The starting design is an 82-residue minibinder modelled against a bacterial Lcl C-terminal domain-containing protein. Every structure and binding effect described here is a computational prediction, and nothing has been measured.

Target sequence: MTERFVENEDGTVTDTATGLVWQQSYHYAETGNYCSWYEANEYIEHLNRVQLGGHADWRLPDRLELQSLYEIAHTFESRGRTYTLHIDPVFEFGYGSCFWTWRSRLSGALGFEFDAGNMHWYPKASFSGTVRAVRGNLNPFLLIQHHETNAHTA

Starting binder sequence: GRHRIEVEAEGLDENTLQDIVLEGLVKEAKERGVEKPYVKDVDFEEEGDTVKMIMEIEIDDDELGRELERILRKVVEEYRRR

Co-folded model of the target and the binder:
Amino acid sequence: MTERFVENEDGTVTDTATGLVWQQSYHYAETGNYCSWYEANEYIEHLNRVQLGGHADWRLPDRLELQSLYEIAHTFESRGRTYTLHIDPVFEFGYGSCFWTWRSRLSGALGFEFDAGNMHWYPKASFSGTVRAVRGNLNPFLLIQHHETNAHTA
Amino acid sequence: GRHRIEVEAEGLDENTLQDIVLEGLVKEAKERGVEKPYVKDVDFEEEGDTVKMIMEIEIDDDELGRELERILRKVVEEYRRR
């Protein structure tokens, strides 16, 4: 039986379904602030400078990579309350936030929202989003063929 | 080896074009038994109603790699006719 997400115990998570390695936390959780798309790129440079997880090749994710993390719902209970998540609980999370992607136009950039699994173009300088960094190759074979292999029966 | 692929479409947005192209890439790789093509870079250019997708791939089958641009252009053309 293969667990999809493996905590590396260094602030990163390996996604065995895609081969990508993700930041376990995210910008807002680390800083208490939202960011413009430009500030998101500065945050990536910061993660590379401090070598999060011993790596210096962090980047903004592609929309397909963020989509691969989106789950329709997880339900969990904490302190007598029921919570609904759209991402595996291994990740630090914050709903209501836009997660920036690398995609940019002249004045806009593409962001992904985990609440509904939607993406929209937002103003680069004035819209307040956040970042979860990723490293690895975009492998369409693994991303497009995402399936229920979180459990494997021999 | 590395191969540069350019595909364009009228009347499609970037996300739809990306989906079509990457699905086509996976399909062709599977049919030829080629594992794990990697996309090294992706860019988009827009002019009017035309979106161009430019990608650099790494693939262990250079014969397929040299044909992919032609093949993927046909896949996109077939989608547009629907």

The binder meets the target with its first helix and second strand. On the helix, E14, N15, Q18 and D19 make polar contacts around the target's D62, R63 and R103, while L22, V26 and K30 rest on the target's P140 and F141. The strand runs past target loop residues N137 to N139, with a backbone hydrogen bond from binder V39 to target L138, and continues toward the target's W102 and R105.

The first trial is K40→S, and predicted binding is weaker. This strand lysine only grazes the target's N137, yet with serine the model cannot place the binder confidently. So light a contact does not explain the loss, and the starting design remains the running best.

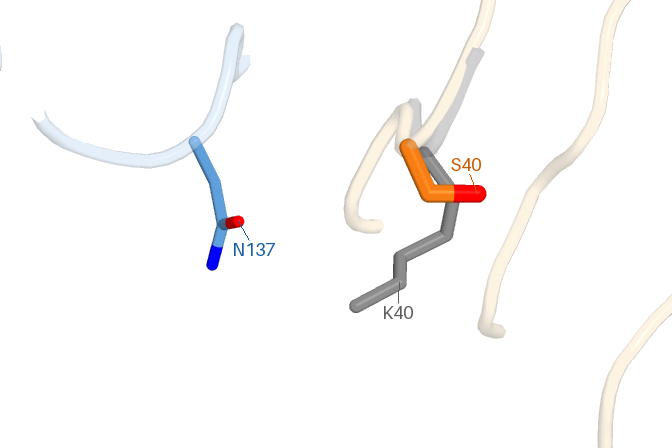
K40→S is overlaid on the earlier pose near target N137, with the old side chain gray, the new one orange and target residues blue. Dashes in these pictures mark polar contacts in a single prediction; the text goes by what most predictions agree on, which may be fewer bonds.

With D19→L + P37→L, the modelled interface improves greatly. On the helix, D19 gives up its salt bridge to target R63 for a leucine with no steady contact. On the strand, proline reaches only the target's F141, whereas leucine covers P140 as well, a natural match for these nonpolar rings. The pose also shifts: binder E14 trades target R103 for R63, and L22 settles on target L64. Neither change can be credited alone, and both enter the running best.

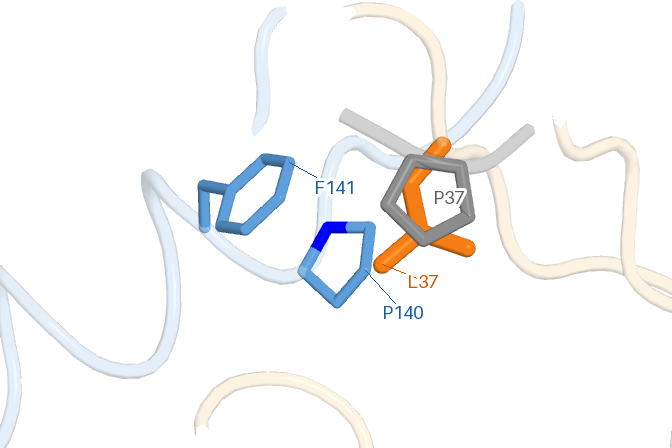
P37→L is shown with target P140 and F141.

Next, E23→L is computed to be unfavorable. The helix glutamate barely reaches the target's I144, and leucine lies against it. That looks like a sensible hydrophobic pairing, so the contacts do not account for the result. E23 stays.

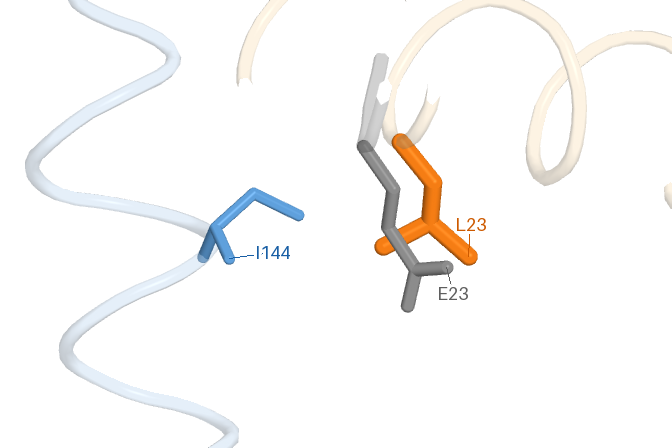
E23→L is shown with target I144.

Predicted binding is much weaker with K30→V + L37→M. Helix position 30 still touches the target's F141, and strand position 37 still touches P140 and F141. Valine is shorter than lysine and less suited to a helix, and methionine is more flexible than leucine. Either could matter, but the trial cannot separate them, and both are dropped.

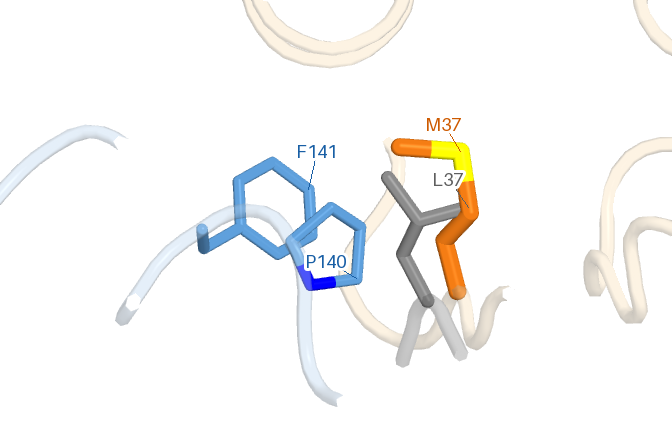
L37→M is shown with target P140 and F141.

The modelled interface deteriorates sharply with L22→V. In the running best, this helix leucine leans on the target's L64, and with valine no reliable pose emerges. The shorter, beta-branched side chain probably cannot span the gap to that hydrophobic surface, so leucine is kept.

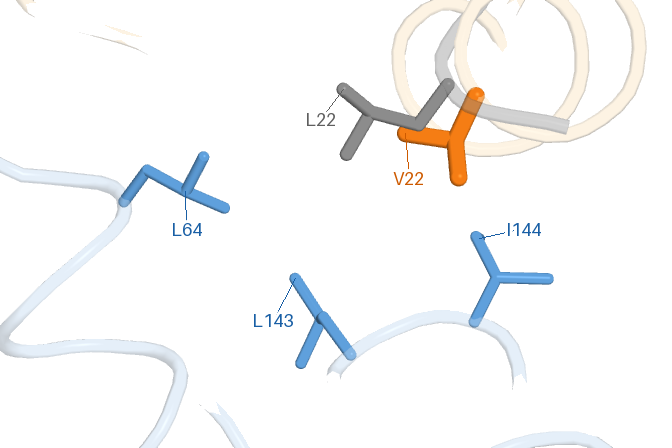
L22→V is overlaid on the earlier pose, with target L64, L143 and I144.

E23→Q is computed to be favorable and joins the running best. Glutamine sits against the target's I144, which glutamate only skims. Elsewhere, binder L19 meets target H147, V39 nestles against target L138 and K40 hydrogen-bonds to target N137, although Q18 and D41 lose contacts with the target's L64 and D62. Since leucine also reaches I144 and fares worse, contact alone is not enough. This spot may suit a side chain that is uncharged but still polar.

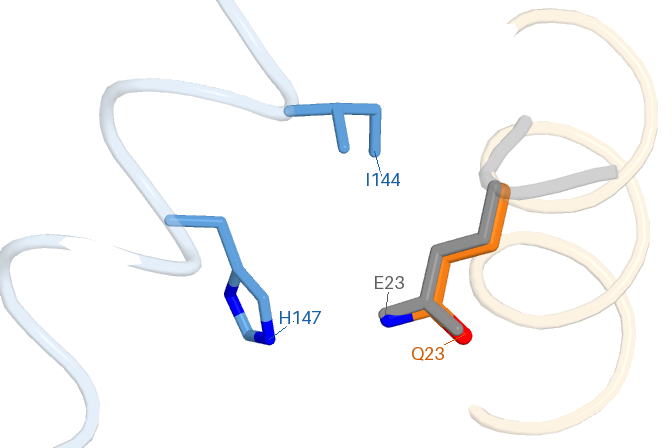
E23→Q is shown with target I144 and H147.

Y38→V makes predicted binding much weaker. The strand tyrosine lies across the target's N137 and N139, while valine reaches only N137. The neighboring V39 loses both its backbone hydrogen bond and its packing with target L138, and binder D43 loses a salt bridge to target R105. The broad ring may help hold the strand against the target loop, and it stays.

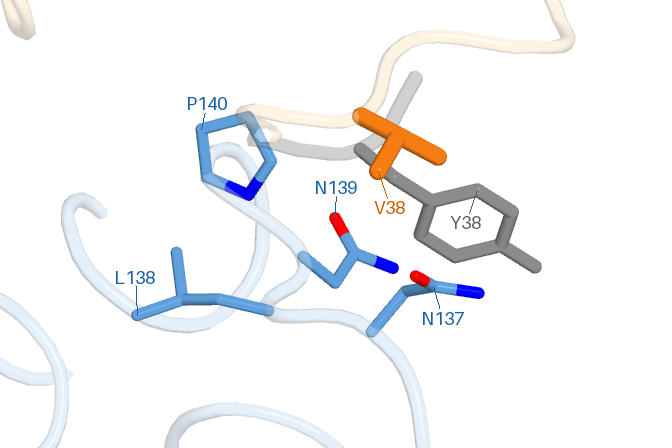
Y38→V is shown with target N137, L138, N139 and P140.

With E45→R, the modelled interface is essentially unchanged. The strand glutamate has only a glancing contact with the target's R105, and arginine brings a like charge close to it. Long side chains at the rim can often turn toward water, which may explain the tolerance. The running best keeps E45.

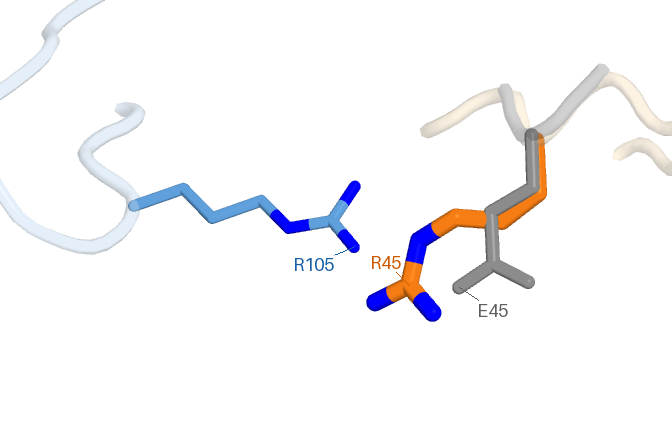
E45→R is shown with target R105.

E14→K is computed to be strongly unfavorable. The helix glutamate forms a salt bridge with the target's R63, and the lysine variant has no dependable pose. Reversing the charge removes an attraction and probably adds repulsion, so the change is discarded.

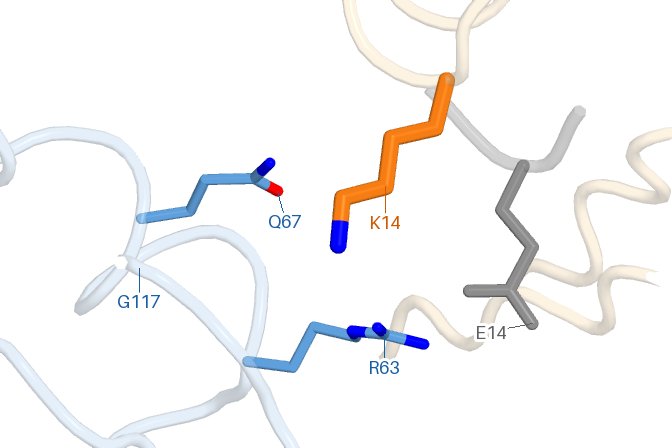
E14→K is overlaid with target R63, Q67 and G117.

Predicted binding is weaker with Q23→I. Glutamine rests on the target's I144, but isoleucine hardly touches it. Both hydrophobic replacements at this helix position have now lost ground, which supports the idea that a flexible, neutral amide fits here. Q23 remains.

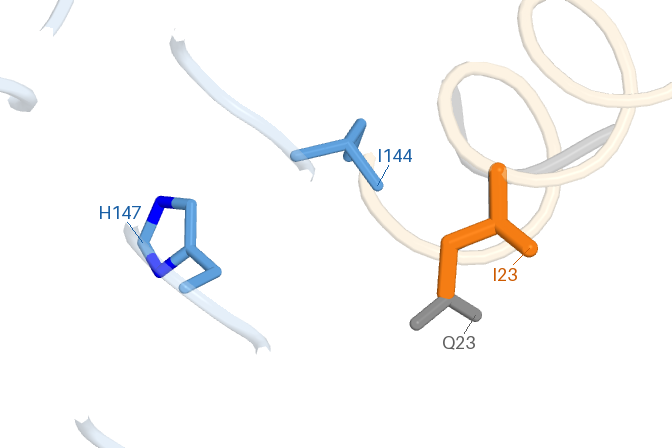
Q23→I is shown with target I144 and H147.

With E14→D, the modelled interface deteriorates greatly. Aspartate keeps the salt bridge to target R63, and binder Q18 regains target L64, but L22 and Q23 come away from target I144 and V39 stops packing against target L138. A plausible reading is that the shorter acid holds the bridge only by pulling the helix out of position. Length appears to matter along with charge, and E14 is retained.

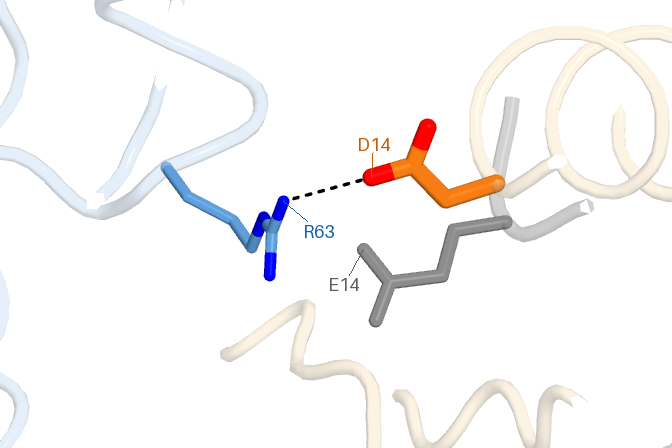
E14→D is shown with target R63.

V34→W leaves predicted binding much weaker. This binder loop position only brushes the target's F141 with either side chain, so the large ring gains no real purchase. Contacts rearrange elsewhere: binder Q18 and D41 regain the target's L64 and D62, while V39, K40 and D41 lose interactions with the target's L138, N137 and R103, respectively. The effect seems indirect, and valine stays.

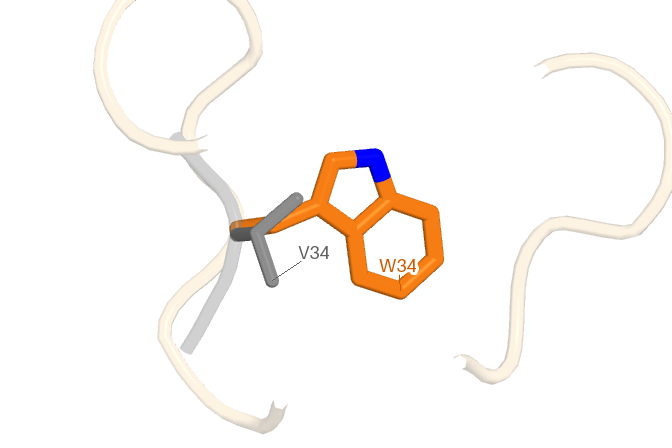
V34→W is shown with no target residue near enough to draw.

The pair V42→S + D43→S is computed to be strongly unfavorable. Strand position 42 keeps its backbone hydrogen bond to target D62, but swaps hydrophobic contact with target L64 for a hydrogen bond to that residue's backbone. Position 43 still touches target R103 but loses its salt bridges to R103 and R105. Either the lost packing or the lost charge could be responsible, and neither serine is kept.

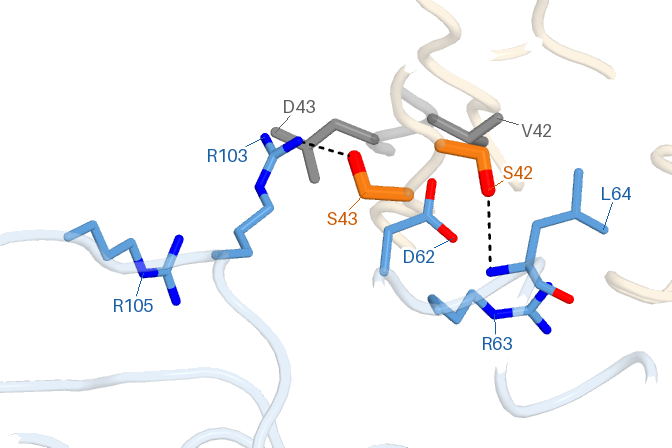
V42→S + D43→S is shown with target D62, R63, L64, R103 and R105.

The modelled interface deteriorates badly with V39→R. This strand valine pairs its backbone with the target's L138 and tucks its side chain against L138 and P140. With arginine, the binder's placement becomes uncertain. A long, charged side chain probably cannot fit this snug nonpolar site, so V39 remains.

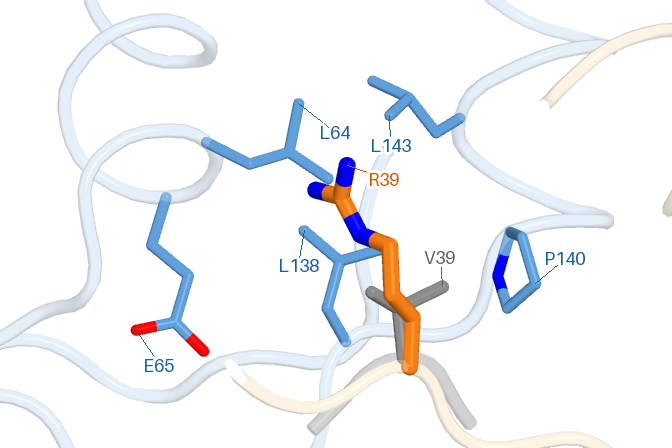
V39→R is overlaid on the earlier pose, with target L64, E65, L138, P140 and L143.

Predicted binding is stronger with D41→A, which is carried forward. The strand aspartate touches the target's W102 and forms a salt bridge with R103, but it also sits close to the target's negatively charged D62. Alanine makes only faint contact with these residues, and binder V42 gains contact with target R63. Relieving the repulsion seems to be worth more than the salt bridge it costs.

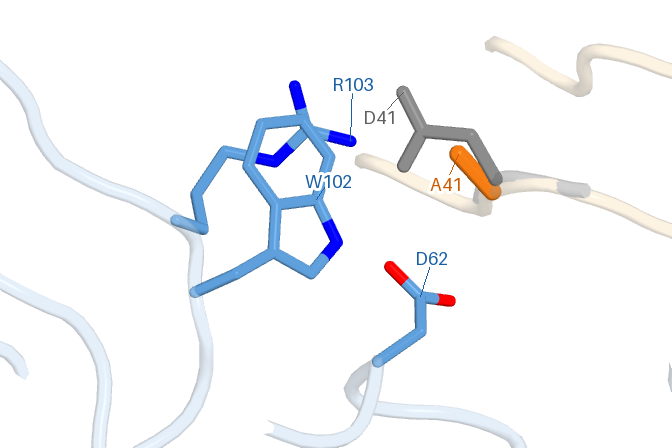
D41→A is shown with target D62, W102 and R103.

A29→L is computed to be highly unfavorable. The helix alanine already sits against the target's F141, and the leucine variant yields no trustworthy pose. There is probably no room for a larger side chain, even a hydrophobic one, and A29 stays.

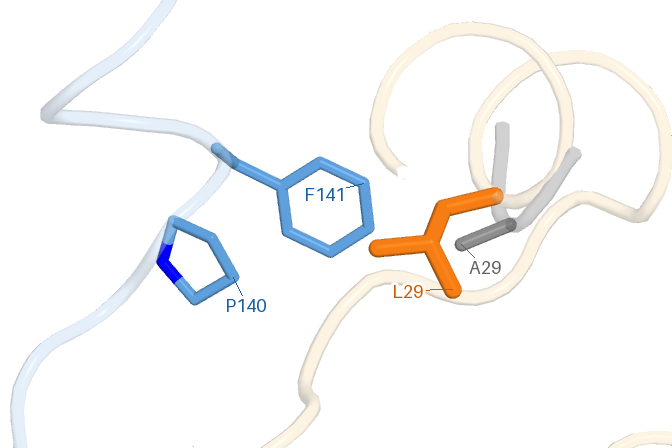
A29→L is overlaid on the earlier pose, with target P140 and F141.

With V42→A, the modelled interface deteriorates. Alanine preserves the backbone hydrogen bond to target D62 and the contact with L64, but no longer reaches R63. Binder D43 gains a salt bridge to that arginine and Q18 touches target L64, while Q18's hydrogen bond to target Q67 and L22's contact with L64 disappear. Valine's bulk seems to help fill this part of the interface, so it is kept.

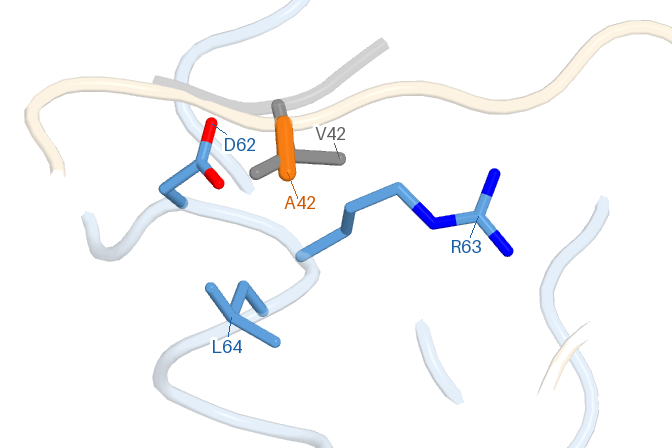
V42→A is shown with target D62, R63 and L64.

Y38→D + A41→D gives much weaker predicted binding, and the model finds no convincing pose. The pair removes the tyrosine that lies on target N137 and returns an acid to the neighborhood of target D62. Earlier designs hold a pose with D41, which casts suspicion on Y38→D, but that change is never tried alone. Both are dropped.

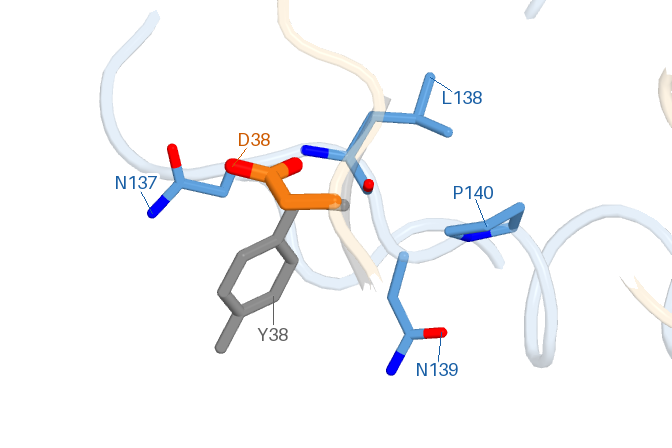
Y38→D is overlaid on the earlier pose, with target N137, L138, N139 and P140.

The best design overall carries D19→L + E23→Q + P37→L + D41→A. Its predicted binding is much stronger than that of the starting design, and its interface is modelled with confidence.

Final binder sequence: GRHRIEVEAEGLDENTLQLIVLQGLVKEAKERGVEKLYVKAVDFEEEGDTVKMIMEIEIDDDELGRELERILRKVVEEYRRR

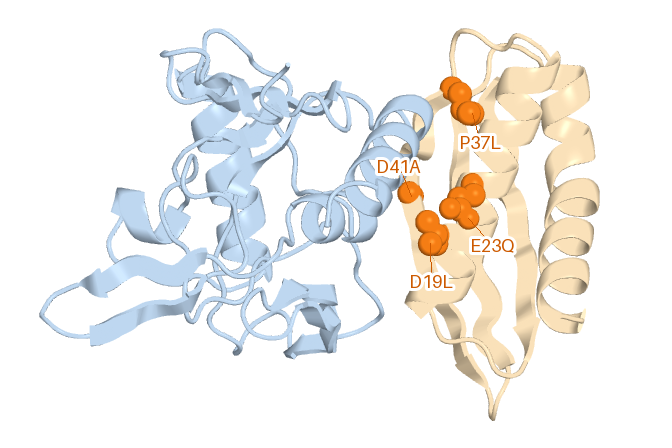
The final complex shows the target in pale blue, the binder in pale orange and the side chains that differ from the start as orange spheres.

Against this target, the predictions favor closely fitted nonpolar side chains over its L64, L138, P140, F141 and I144. On the binder's helix, that means leucine at 22, valine at 26 and a small alanine at 29, with neutral, polar glutamine at 23. On the strand, it means valine at 39 and 42, whose backbones hydrogen-bond to the target's L138 and D62, and a broad tyrosine at 38 beside target N137. Leucines at 19 and 37 are favored as a pair, and lysine is preferred to serine at 40.

Among charged residues, the predictions favor a full-length glutamate at binder position 14 to meet target R63. The aspartate at 43 pairs with the target's R103 and R105, though its contribution is not isolated, and position 45 tolerates either charge. They disfavor an acid at 41 near target D62, arginine at 39, extra bulk at 29 or 34, hydrophobic replacements at 23, and shorter side chains at 14, 22, 38 or 42.